# Reshaping a nanobody against a CHAD domain-containing protein

The target was a CHAD domain-containing protein from an unclassified Planctomycetota bacterium, and the sequence used may be just one domain of it.

Target sequence: MSTSLLDAPPTYRYKDVIELLRERGIWAKIKRLLIVRDAIDKALKGSRPYLELLEKDIHRVEDISQLKHIRSDLRTFIEELHCILELCEKTIAVKVFLKSLLPELRQTCERLEDLLENVELALSPTFKRSVEQALGELPPDVSSRAKEELNEWLHHS

Starting nanobody (VHH): DVQLVESGGGVVQPGGSLRLSCVASGYTSSITMMGWYRQAPGKEREKVAHIRKYGSEKYADSAKGRFTISRDESKNTVYLQMNSLRPEDTAAYYCRAFNFKTGADYWGQGTLVTVSS

This is the structural model for those sequences.
């Protein structure tokens, strides 16, 4: 199974959101809050199928390179959500404008963090140590190439 | 860096209560999950409960209904209220904090809970 994070909300919309929320003109601020709310709503709706796919299939991902890629994208998305949620805590105007989205923002953040924990477990040294033990117990007829490939996986950064 | 200091362990009778505390200090702004784990003699370490900054509390089945995790954001402190304690709850209890940006895990030194008559 291969899961693409290209279906995740565009990072440029998150970057634009942060810059809009930091500007100080009152009329520009009101206009930008409406744009931000719409962009966040669309990003949340767009991310739902991706989250469902990952939650269903993440433990089927065996490629360490894919797992590291998924980890990086999860960290980025979580950071973006944390930034939005933190702005809501610090700024009453932002909180009011995003009020209807707060439950889904929090739920999405929790789901992403649960996924990240699963990916971190799959990449953990304890997991690698268990595979190393199994590798040492492989039957003598297992090819040297197969053992070499497993060792490369265990030590690839 | 992040340091975790647990307290509140001790010896209690079955049916008793204890409240564990874990104070986080250092660079804590990126810590989004704190939790409690325990390790009984001869057993593997197991999750008891966790709390996320922007999420719900979660509990292991063995803890549900008896234990309550809570967080005081102003003090960077996480609590585990343990009620109706049983001898099988006897373990070293460890506080964990997780940094989602780096994947770094931080663990305390542990606090011992003994449930015996």
């Amino acid at each position: 199974m291969s899961t693409s994070l290209l279906d995740a909300p565009p990072t440029y919309r998150y970057k634009d959101v942060i810059e809009l929320l930091r500007e100080r003109g009152i009329w520009a601020k009101i206009k930008r809050l409406l744009i931000v709310r719409d962009a966040i709503d669309k990003a949340l709706k767009g991310s739902r199928p991706y989250l469902e796919l990952l939650e269903k299939d993440i433990h089927r991902v065996e490629d360490i390179s894919q797992l590291k890629h998924i980890r990086s994208d999860l960290r980025t998305f979580i950071e973006e959500l944390h930034c939005i949620l933190e702005l809501c805590e610090k700024t009453i105007a932002v909180k009011v404008f995003l009020k209807s989205l707060l439950p889904e923002l929090r739920q999405t953040c929790e789901r992403l963090e649960d996924l990240l924990e699963n990916v971190e477990l799959a990449l953990s040294p304890t997991f690698k140590r268990s595979v190393e033990q199994a590798l040492g117990e492989l039957p003598p007829d297992v090819s040297s190439r197969a053992k070499e490939e497993l060792n490369e996986w265990l030590h690839h950064s | 860096d992040v340091q975790l200091v647990e307290s509140g362990g001790g010896v209690v009778q079955p049916g008793g209560s204890l409240r564990l505390s874990c104070v986080a200090s250092g660079y804590t702004s990126s810590i989004t999950m704190m939790g409690w784990y325990r390790q009984a003699p001869g057993k593997e370490r197991e999750k008891v409960a966790h709390i996320r900054k922007y999420g719900s509390e979660k509990y292991a089945d063995s803890a549900k209904g008896r234990f309550t995790i809570s967080r005081d954001e102003s003090k960077n402190t996480v609590y585990l209220q343990m009620n109706s304690l049983r001898p099988e709850d006897t373990a070293a209890y460890y506080c964990r904090a997780f940094n989602f940006k780096t994947g770094a895990d931080y663990w305390g030194q542990g606090t011992l809970v003994t449930v015996s008559s």

The site lay on helices. One stretch of the target ran from Arg75 to Glu89, with Ile78, His82 and Leu85 among its glutamates. The other ran from Arg106 to Glu120, with Leu116 surrounded by acidic side chains.

All structures and binding outcomes here were computed, and none was measured in an experiment. A script chose the nanobody replacements, and each design was compared with the baseline, the best design up to that point. Numbering is sequential along each chain rather than following an antibody scheme.

## p.Thr32Val

The nanobody's Thr32, in CDR1, rested against the target's His82. With valine there, computed binding went up, and this design became the baseline.

Val32 kept His82 and also met the target's Glu113, although the nanobody's Tyr54 lost touch with Glu89. Valine is about threonine's size, with a methyl in place of the hydroxyl, so the gain may reflect better nonpolar packing in the same space.

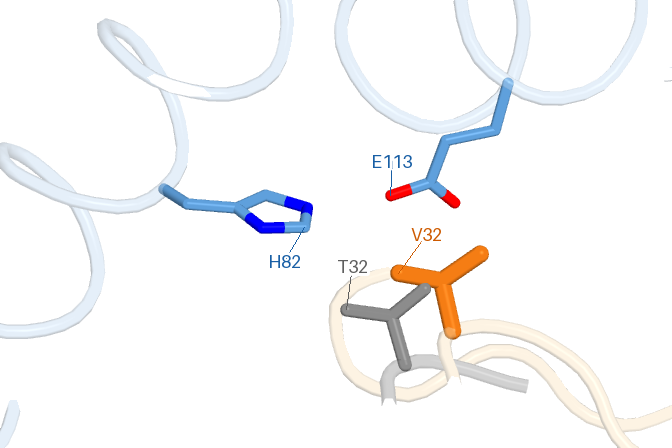
The p.Thr32Val replacement beside His82 and Glu113, with the old side chain gray, the new one orange and target residues blue. Dashes in these pictures mark polar contacts in a single prediction; some don't hold up in repeat predictions, and the text doesn't count them.

## p.Val32Tyr, p.Tyr54Asn and p.Gly103His

Val32 lay against the target's His82 and Glu113, Tyr54 in CDR2 covered His82 and Leu85, and Gly103 in CDR3 grazed Arg75 and Glu120. Computed binding went down sharply.

No reliable bound arrangement emerged. Crowding at 32 and the loss of a ring at 54 were both plausible causes.

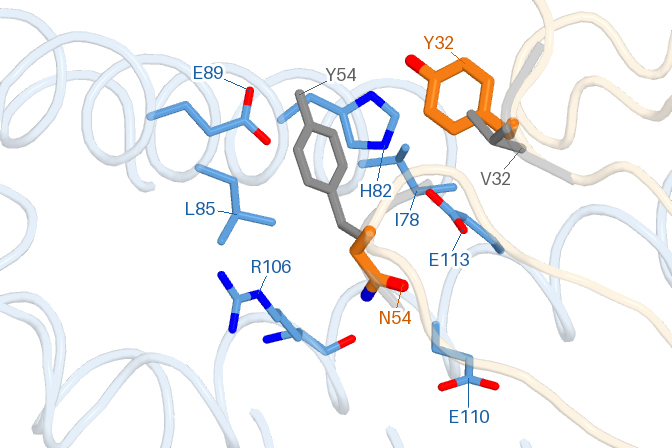
The p.Tyr54Asn and p.Val32Tyr replacements, overlaid on the earlier pose near target His82, Leu85 and Glu113.

## p.Phe98Gly, p.Phe100Pro and p.Lys101Asn

In CDR3, Phe98 leaned on the target's Leu116, Glu117 and Glu120, Phe100 on Ile78, Glu79 and His82, and Lys101 only brushed Arg75. This combination sent computed binding down.

The nanobody shifted. Gly98 had no lasting contact, Pro100 made a backbone hydrogen bond to Arg75, and Asn101 settled against Arg75 and Ile78. These contacts probably could not make up for the missing aromatic rings.

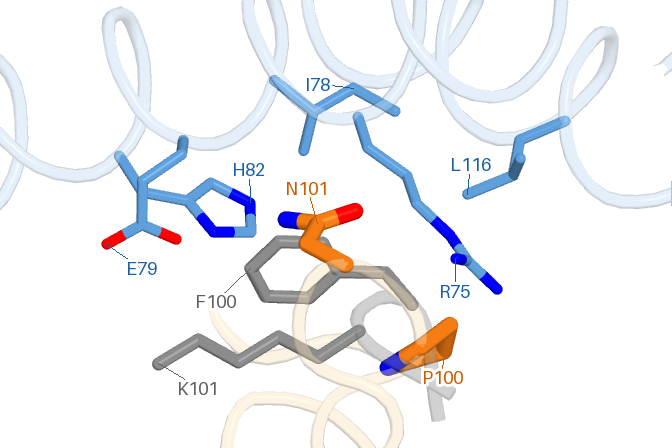
The p.Phe100Pro and p.Lys101Asn replacements with target Arg75, Ile78, Glu79 and His82.

## p.Arg52Gly, p.Gly55Ala, p.Lys58Arg and p.Phe100Lys

Arg52, in CDR2, formed salt bridges with the target's Glu113, Asp114 and Glu117. Nearby, Gly55 skimmed Glu110 and Lys58 paired with it, while Phe100 sat on Ile78, Glu79 and His82. Computed binding went a long way down.

The complex could not be placed with confidence. Removing arginine from the acidic cluster looked costly, but so did putting a charge beside Ile78.

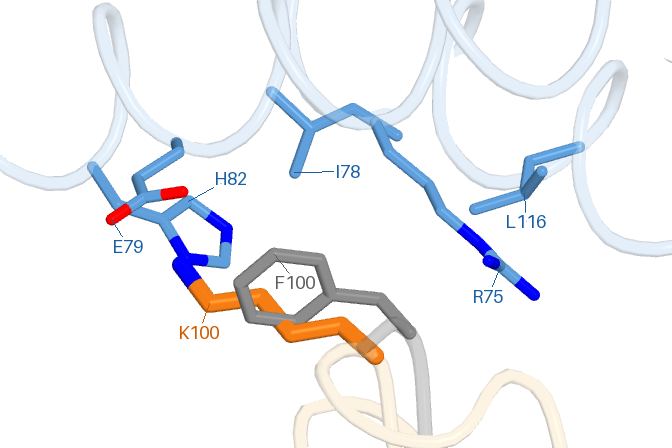
The p.Phe100Lys replacement, superimposed on the earlier pose by target Ile78, Glu79 and His82.

## p.Arg52Lys

Besides its salt bridges, Arg52 lay along the target's Glu110, Glu113 and Asp114. Lysine preserved the positive charge, and computed binding went down.

Lys52 still paired with Glu113 and Asp114 but no longer reached Glu117 or rested on Glu110. Arginine's broad guanidinium group can span neighboring carboxylates, which likely suited this cluster better than lysine's compact amino group.

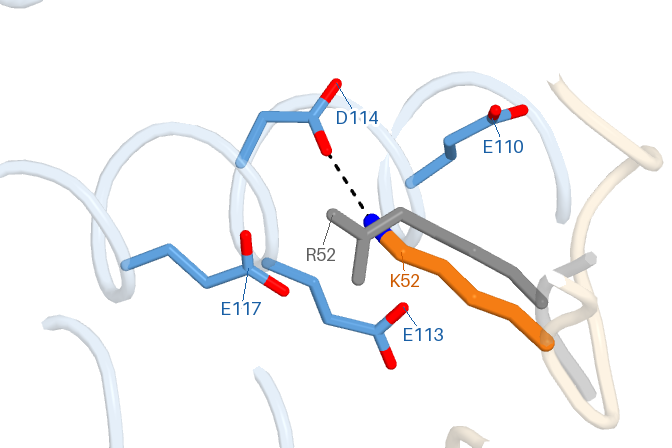
The p.Arg52Lys replacement among target Glu110, Glu113, Asp114 and Glu117.

## p.Tyr54Arg, p.Gly55Val, p.Arg96Lys and p.Phe98Ile

Tyr54 covered the target's His82 and Leu85, and Phe98 covered Leu116, Glu117 and Glu120. Gly55 and Arg96 had only glancing contact with Glu110 and Glu117, respectively. Down went computed binding, by a wide margin.

There was no dependable pose to inspect. Losing the rings at both 54 and 98 may have stripped away too much packing surface.

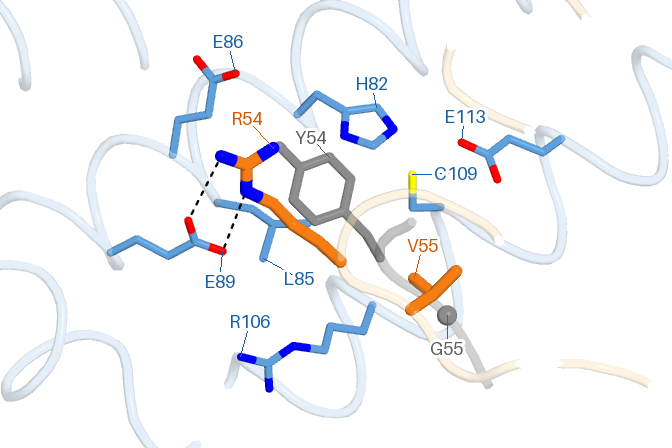
The p.Tyr54Arg and p.Gly55Val replacements near target His82, Leu85 and Glu89.

## p.Gly55Ser, p.Phe98Tyr and p.Phe100Thr

Gly55 sat at the edge of the target's Glu110, while Phe98 and Phe100 lay over the patches around Leu116 and Ile78. With these replacements, computed binding went down.

In a shifted pose, Ser55 hydrogen-bonded to Glu113 and Tyr98 to Glu120, while Thr100 held Ile78 and His82 but lost Glu79. New hydrogen bonds must compete with water, and these may have been worth less than the packing given up.

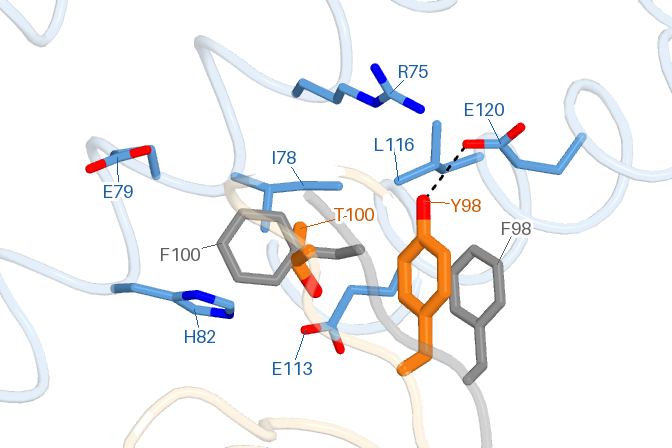
The p.Phe100Thr and p.Phe98Tyr replacements with target Ile78, His82, Leu116 and Glu120.

## p.Arg52Gly, p.Tyr54Phe and p.Asp105Asn

Arg52 engaged the target's acidic cluster, Tyr54 touched His82 and Leu85, and Asp105 in CDR3 had no regular partner. Computed binding went down steeply.

No convincing complex formed in the model. The other replacements were chemically mild, so suspicion fell mainly on losing Arg52.

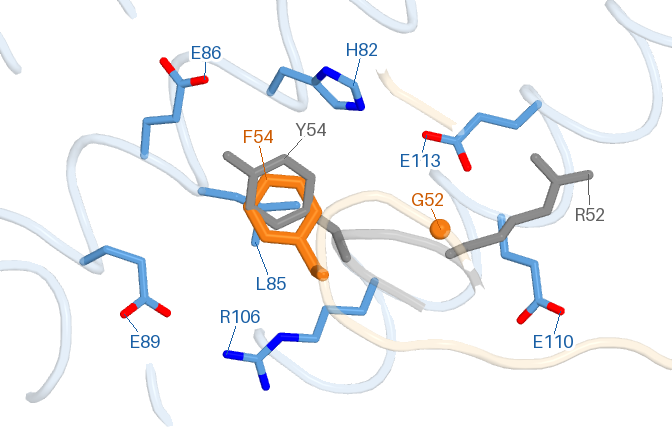
The p.Tyr54Phe and p.Arg52Gly replacements, mapped onto the earlier pose near target His82, Leu85, Glu110 and Glu113.

## p.Ser56Thr, p.Lys58Arg and p.Phe98Trp

Ser56 hydrogen-bonded to the target's Glu110, Lys58 made a salt bridge with it, and Phe98 lay across Leu116, Glu117 and Glu120. Computed binding stayed about level, and the baseline was kept.

Thr56 and Arg58 reproduced the links to Glu110, and Trp98 retained Leu116 and Glu117, though not Glu120. Each residue kept its chemical character, which probably explained the tolerance.

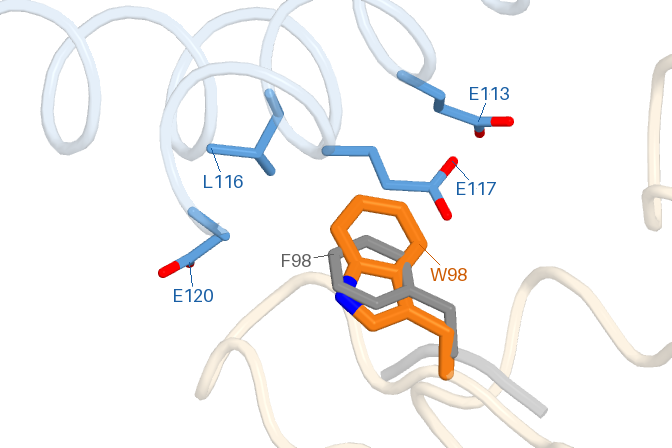
The p.Phe98Trp replacement beside target Leu116, Glu117 and Glu120.

## p.Val32Ile, p.Gly55Leu, p.Ser56Asn and p.Thr102Asn

Val32 touched the target's His82 and Glu113, Gly55 grazed Glu110, Ser56 hydrogen-bonded to it, and Thr102 brushed Arg75 and Glu120. Together, the replacements took computed binding down.

Ile32 and Asn102 behaved like their predecessors, and Leu55 reached Arg106, Cys109 and Glu110. Asn56 let go of the target, a loss that may have outweighed the extra packing.

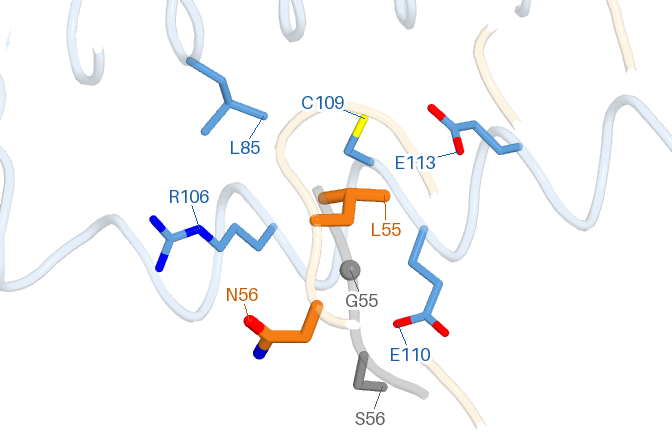
The p.Gly55Leu and p.Ser56Asn replacements near target Arg106, Cys109 and Glu110.

## p.Met33Val

Met33, in CDR1, made only marginal contact with the target's Glu117. When valine took its place, computed binding went down.

Val33 was just as peripheral, so the contacts did not explain the result.

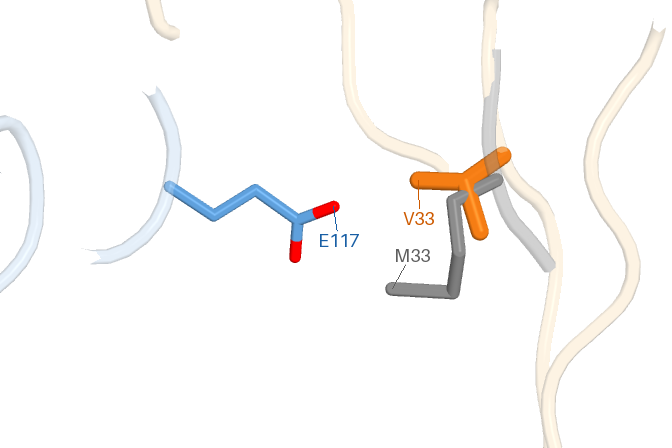
The p.Met33Val replacement with target Glu117.

## p.Ser30Gly, p.Met33Val, p.Tyr54Phe and p.Asp105Asn

Ser30 in CDR1 and Asp105 had no steady partners, Met33 grazed the target's Glu117, and Tyr54 rested on His82 and Leu85. Computed binding went up, and the whole set entered the baseline.

Phe54 extended its packing to Glu86 and Glu89, and the neighboring Lys53 gained a salt bridge to Glu86. Gly30 stayed clear of the target, while Val33 and Asn105 only brushed Glu117. A better-seated ring or less negative charge could have helped, but no single replacement could take the credit. The gain came despite p.Met33Val having been unfavorable alone, and it strengthened the case that p.Arg52Gly had undone the earlier design containing Phe54 and Asn105.

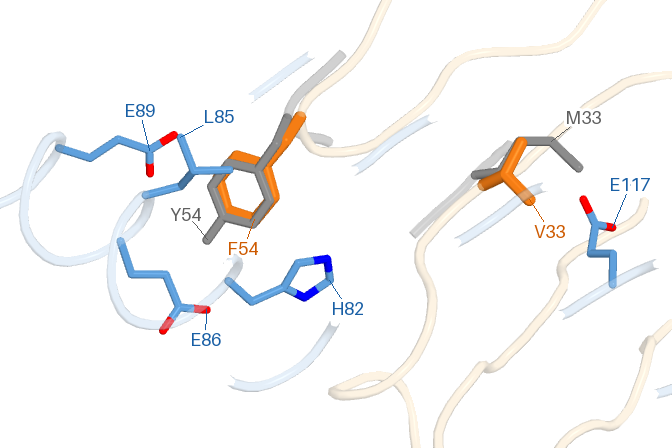
The p.Tyr54Phe and p.Met33Val replacements with target His82, Leu85, Glu86, Glu89 and Glu117.

## p.Val32Asp, p.Arg52Ser, p.Lys101Arg and p.Gly103Leu

Val32 met the target's His82 and Glu113, and Arg52 now bridged Glu110, Glu113 and Asp114. Lys101 and Gly103 lay at the fringe, near Arg75. Computed binding went down heavily.

The model found no trustworthy pose. Adding a negative charge beside Glu113 while removing a positive one would be expected to turn attraction toward repulsion.

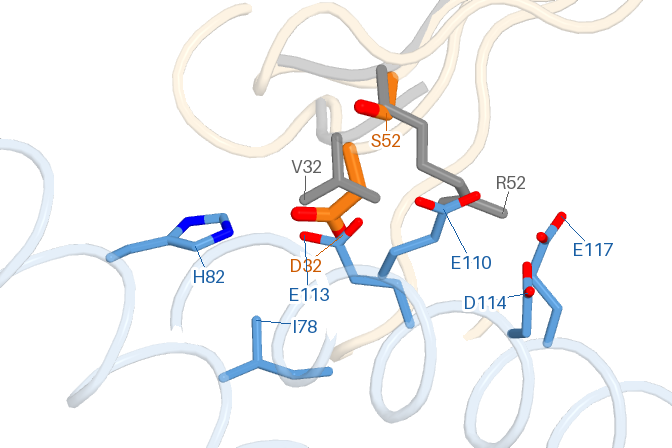
The p.Arg52Ser and p.Val32Asp replacements, laid over the earlier pose by target His82, Glu110, Glu113 and Asp114.

## p.Phe54Leu

Phe54 spread across the target's His82, Leu85, Glu86 and Glu89. Leucine kept the position hydrophobic, and computed binding went down.

Leu54 reached only His82 and Leu85, and the nanobody's Phe100 also lost His82. A flat ring apparently covered this helix surface better than a smaller, branched side chain.

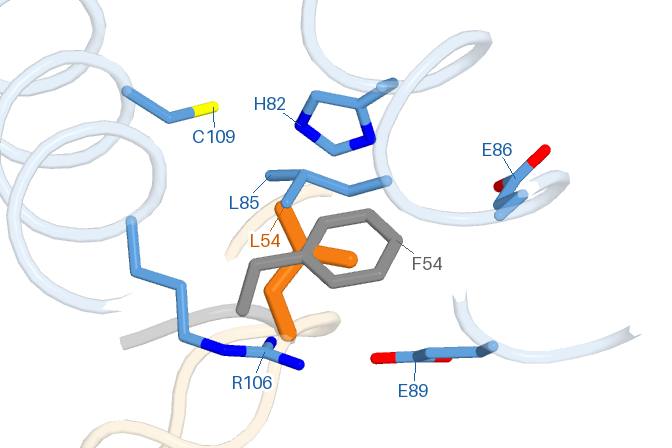
The p.Phe54Leu replacement against target His82, Leu85, Glu86 and Glu89.

## p.Phe54Trp, p.Phe98Trp and p.Gly103Arg

Phe54 occupied the patch around the target's Leu85, Phe98 the one around Leu116, and Gly103 skimmed Arg75 and Glu120. These larger side chains drove computed binding far down.

The pose moved. Trp54 reached Arg106 and hydrogen-bonded to Glu89, Trp98 lay on Ile78 and Leu116, and Arg103 engaged Arg75 and Thr76. Meanwhile, the nanobody's Val32 lost Glu113 and Phe100 lost Ile78. Since Trp98 had been tolerated in another combination, bulk at 54 or 103, or the combined bulk, was the likelier problem.

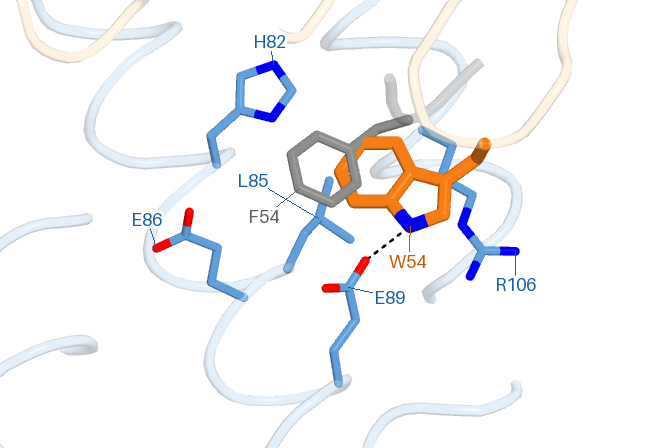
The p.Phe54Trp replacement with target His82, Leu85, Glu89 and Arg106.

## p.Val32Ile, p.Arg52Tyr and p.Glu57Thr

Val32 touched the target's His82 and Glu113, Arg52 paired with the acidic cluster, and Glu57 in CDR2 had no consistent contact. The result was computed binding that went down substantially.

As the nanobody shifted, Ile32 lost its hold and Thr57 remained unengaged. Tyr52 rested on Glu110 and hydrogen-bonded to Asp114, but a neutral ring was probably a poor substitute for arginine's salt bridges.

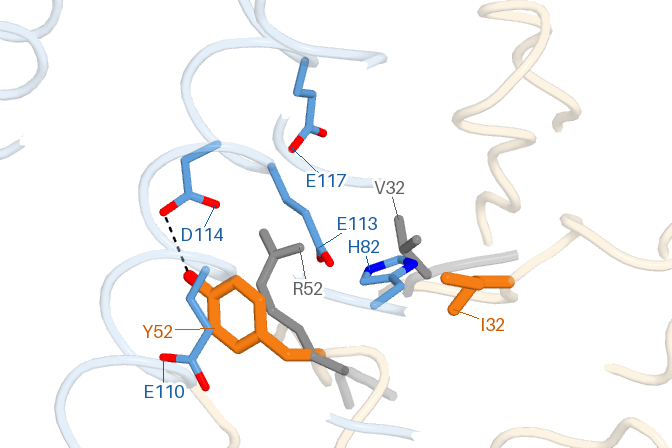
The p.Arg52Tyr and p.Val32Ile replacements near target His82, Glu110, Glu113 and Asp114.

## p.Phe54Ile, p.Ser56Val, p.Phe98Tyr and p.Thr102Gln

Phe54 and Phe98 covered the patches around the target's Leu85 and Leu116, while Ser56 lightly touched Glu110 and Thr102 grazed Arg75. Computed binding went down by a large amount.

The bound position was too uncertain to read. Losing the ring at 54 may have contributed, as the leucine design suggested.

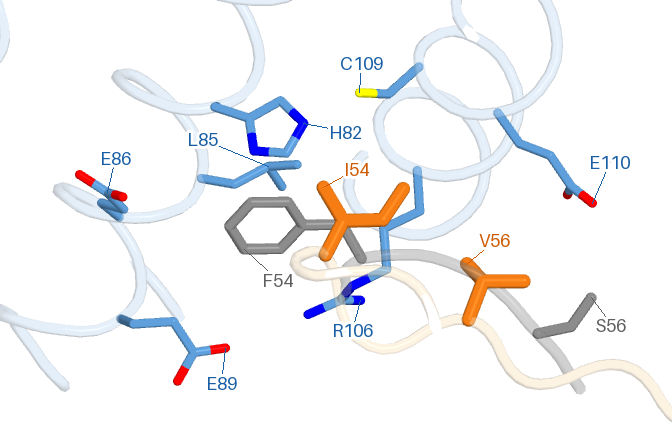
The p.Phe54Ile and p.Ser56Val replacements beside target His82, Leu85, Glu89 and Glu110.

## p.Lys53Arg, p.Lys101Arg and p.Ala104Val

Lys53 formed a salt bridge with the target's Glu86, Lys101 brushed Arg75, and Ala104 in CDR3 had no stable contact. Computed binding went up, and these replacements were carried forward.

Arg53 paired with Glu89 instead of Glu86, Arg101 bridged to Glu79, and Val104 stayed off the target. Arginine's reach may have suited these glutamates, though the individual contributions were not separated.

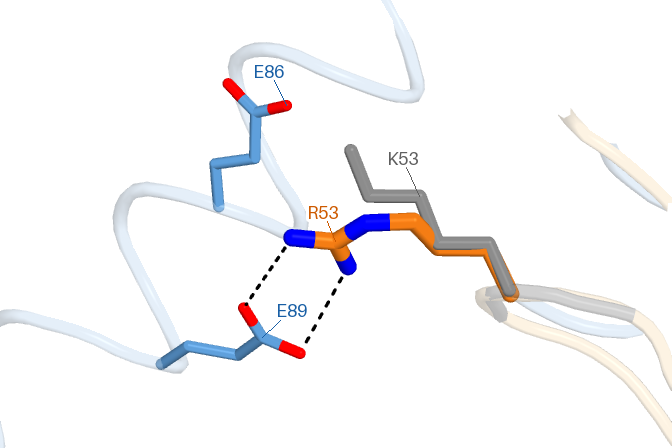
The p.Lys53Arg replacement with target Glu86 and Glu89.

## The final design and what the target wants

That last design was the best overall. Its computed binding was far above that of the starting nanobody, and its predicted interface was moderately confident. It carried p.Ser30Gly, p.Thr32Val, p.Met33Val, p.Lys53Arg, p.Tyr54Phe, p.Lys101Arg, p.Ala104Val and p.Asp105Asn.

Final sequence: DVQLVESGGGVVQPGGSLRLSCVASGYTSGIVVMGWYRQAPGKEREKVAHIRRFGSEKYADSAKGRFTISRDESKNTVYLQMNSLRPEDTAAYYCRAFNFRTGVNYWGQGTLVTVSS

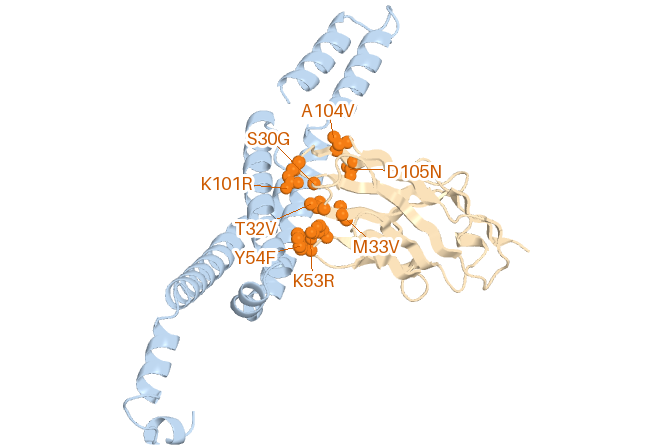
The final complex, with the target pale blue, the nanobody pale orange and side chains that differ from the start shown as orange spheres.

The predictions favored positive charges placed against the target's acidic side chains. The clearest case was the nanobody's Arg52, which bridged Glu110, Glu113, Asp114 and Glu117, and which even lysine could not match. Around it, Arg53 paired with the target's Glu89, Lys58 with Glu110, Arg96 with Glu117 and Arg101 with Glu79. A small hydroxyl-bearing residue at 56 supplied a hydrogen bond to Glu110.

They also favored well-fitted nonpolar side chains: valine at 32 against the target's His82 and Glu113, phenylalanine at 54 over His82 and Leu85, an aromatic ring at 98 on Leu116, and phenylalanine at 100 by Ile78. The evidence was most direct at 32 and 54, where single replacements were compared.

The changes to avoid, on these predictions, were removing Arg52, giving up the rings at 54, 98 or 100, placing an acid at 32, and adding bulk at several positions at once. Most of those warnings came from combined replacements, and the new contacts such designs made were no guarantee that computed binding would go up.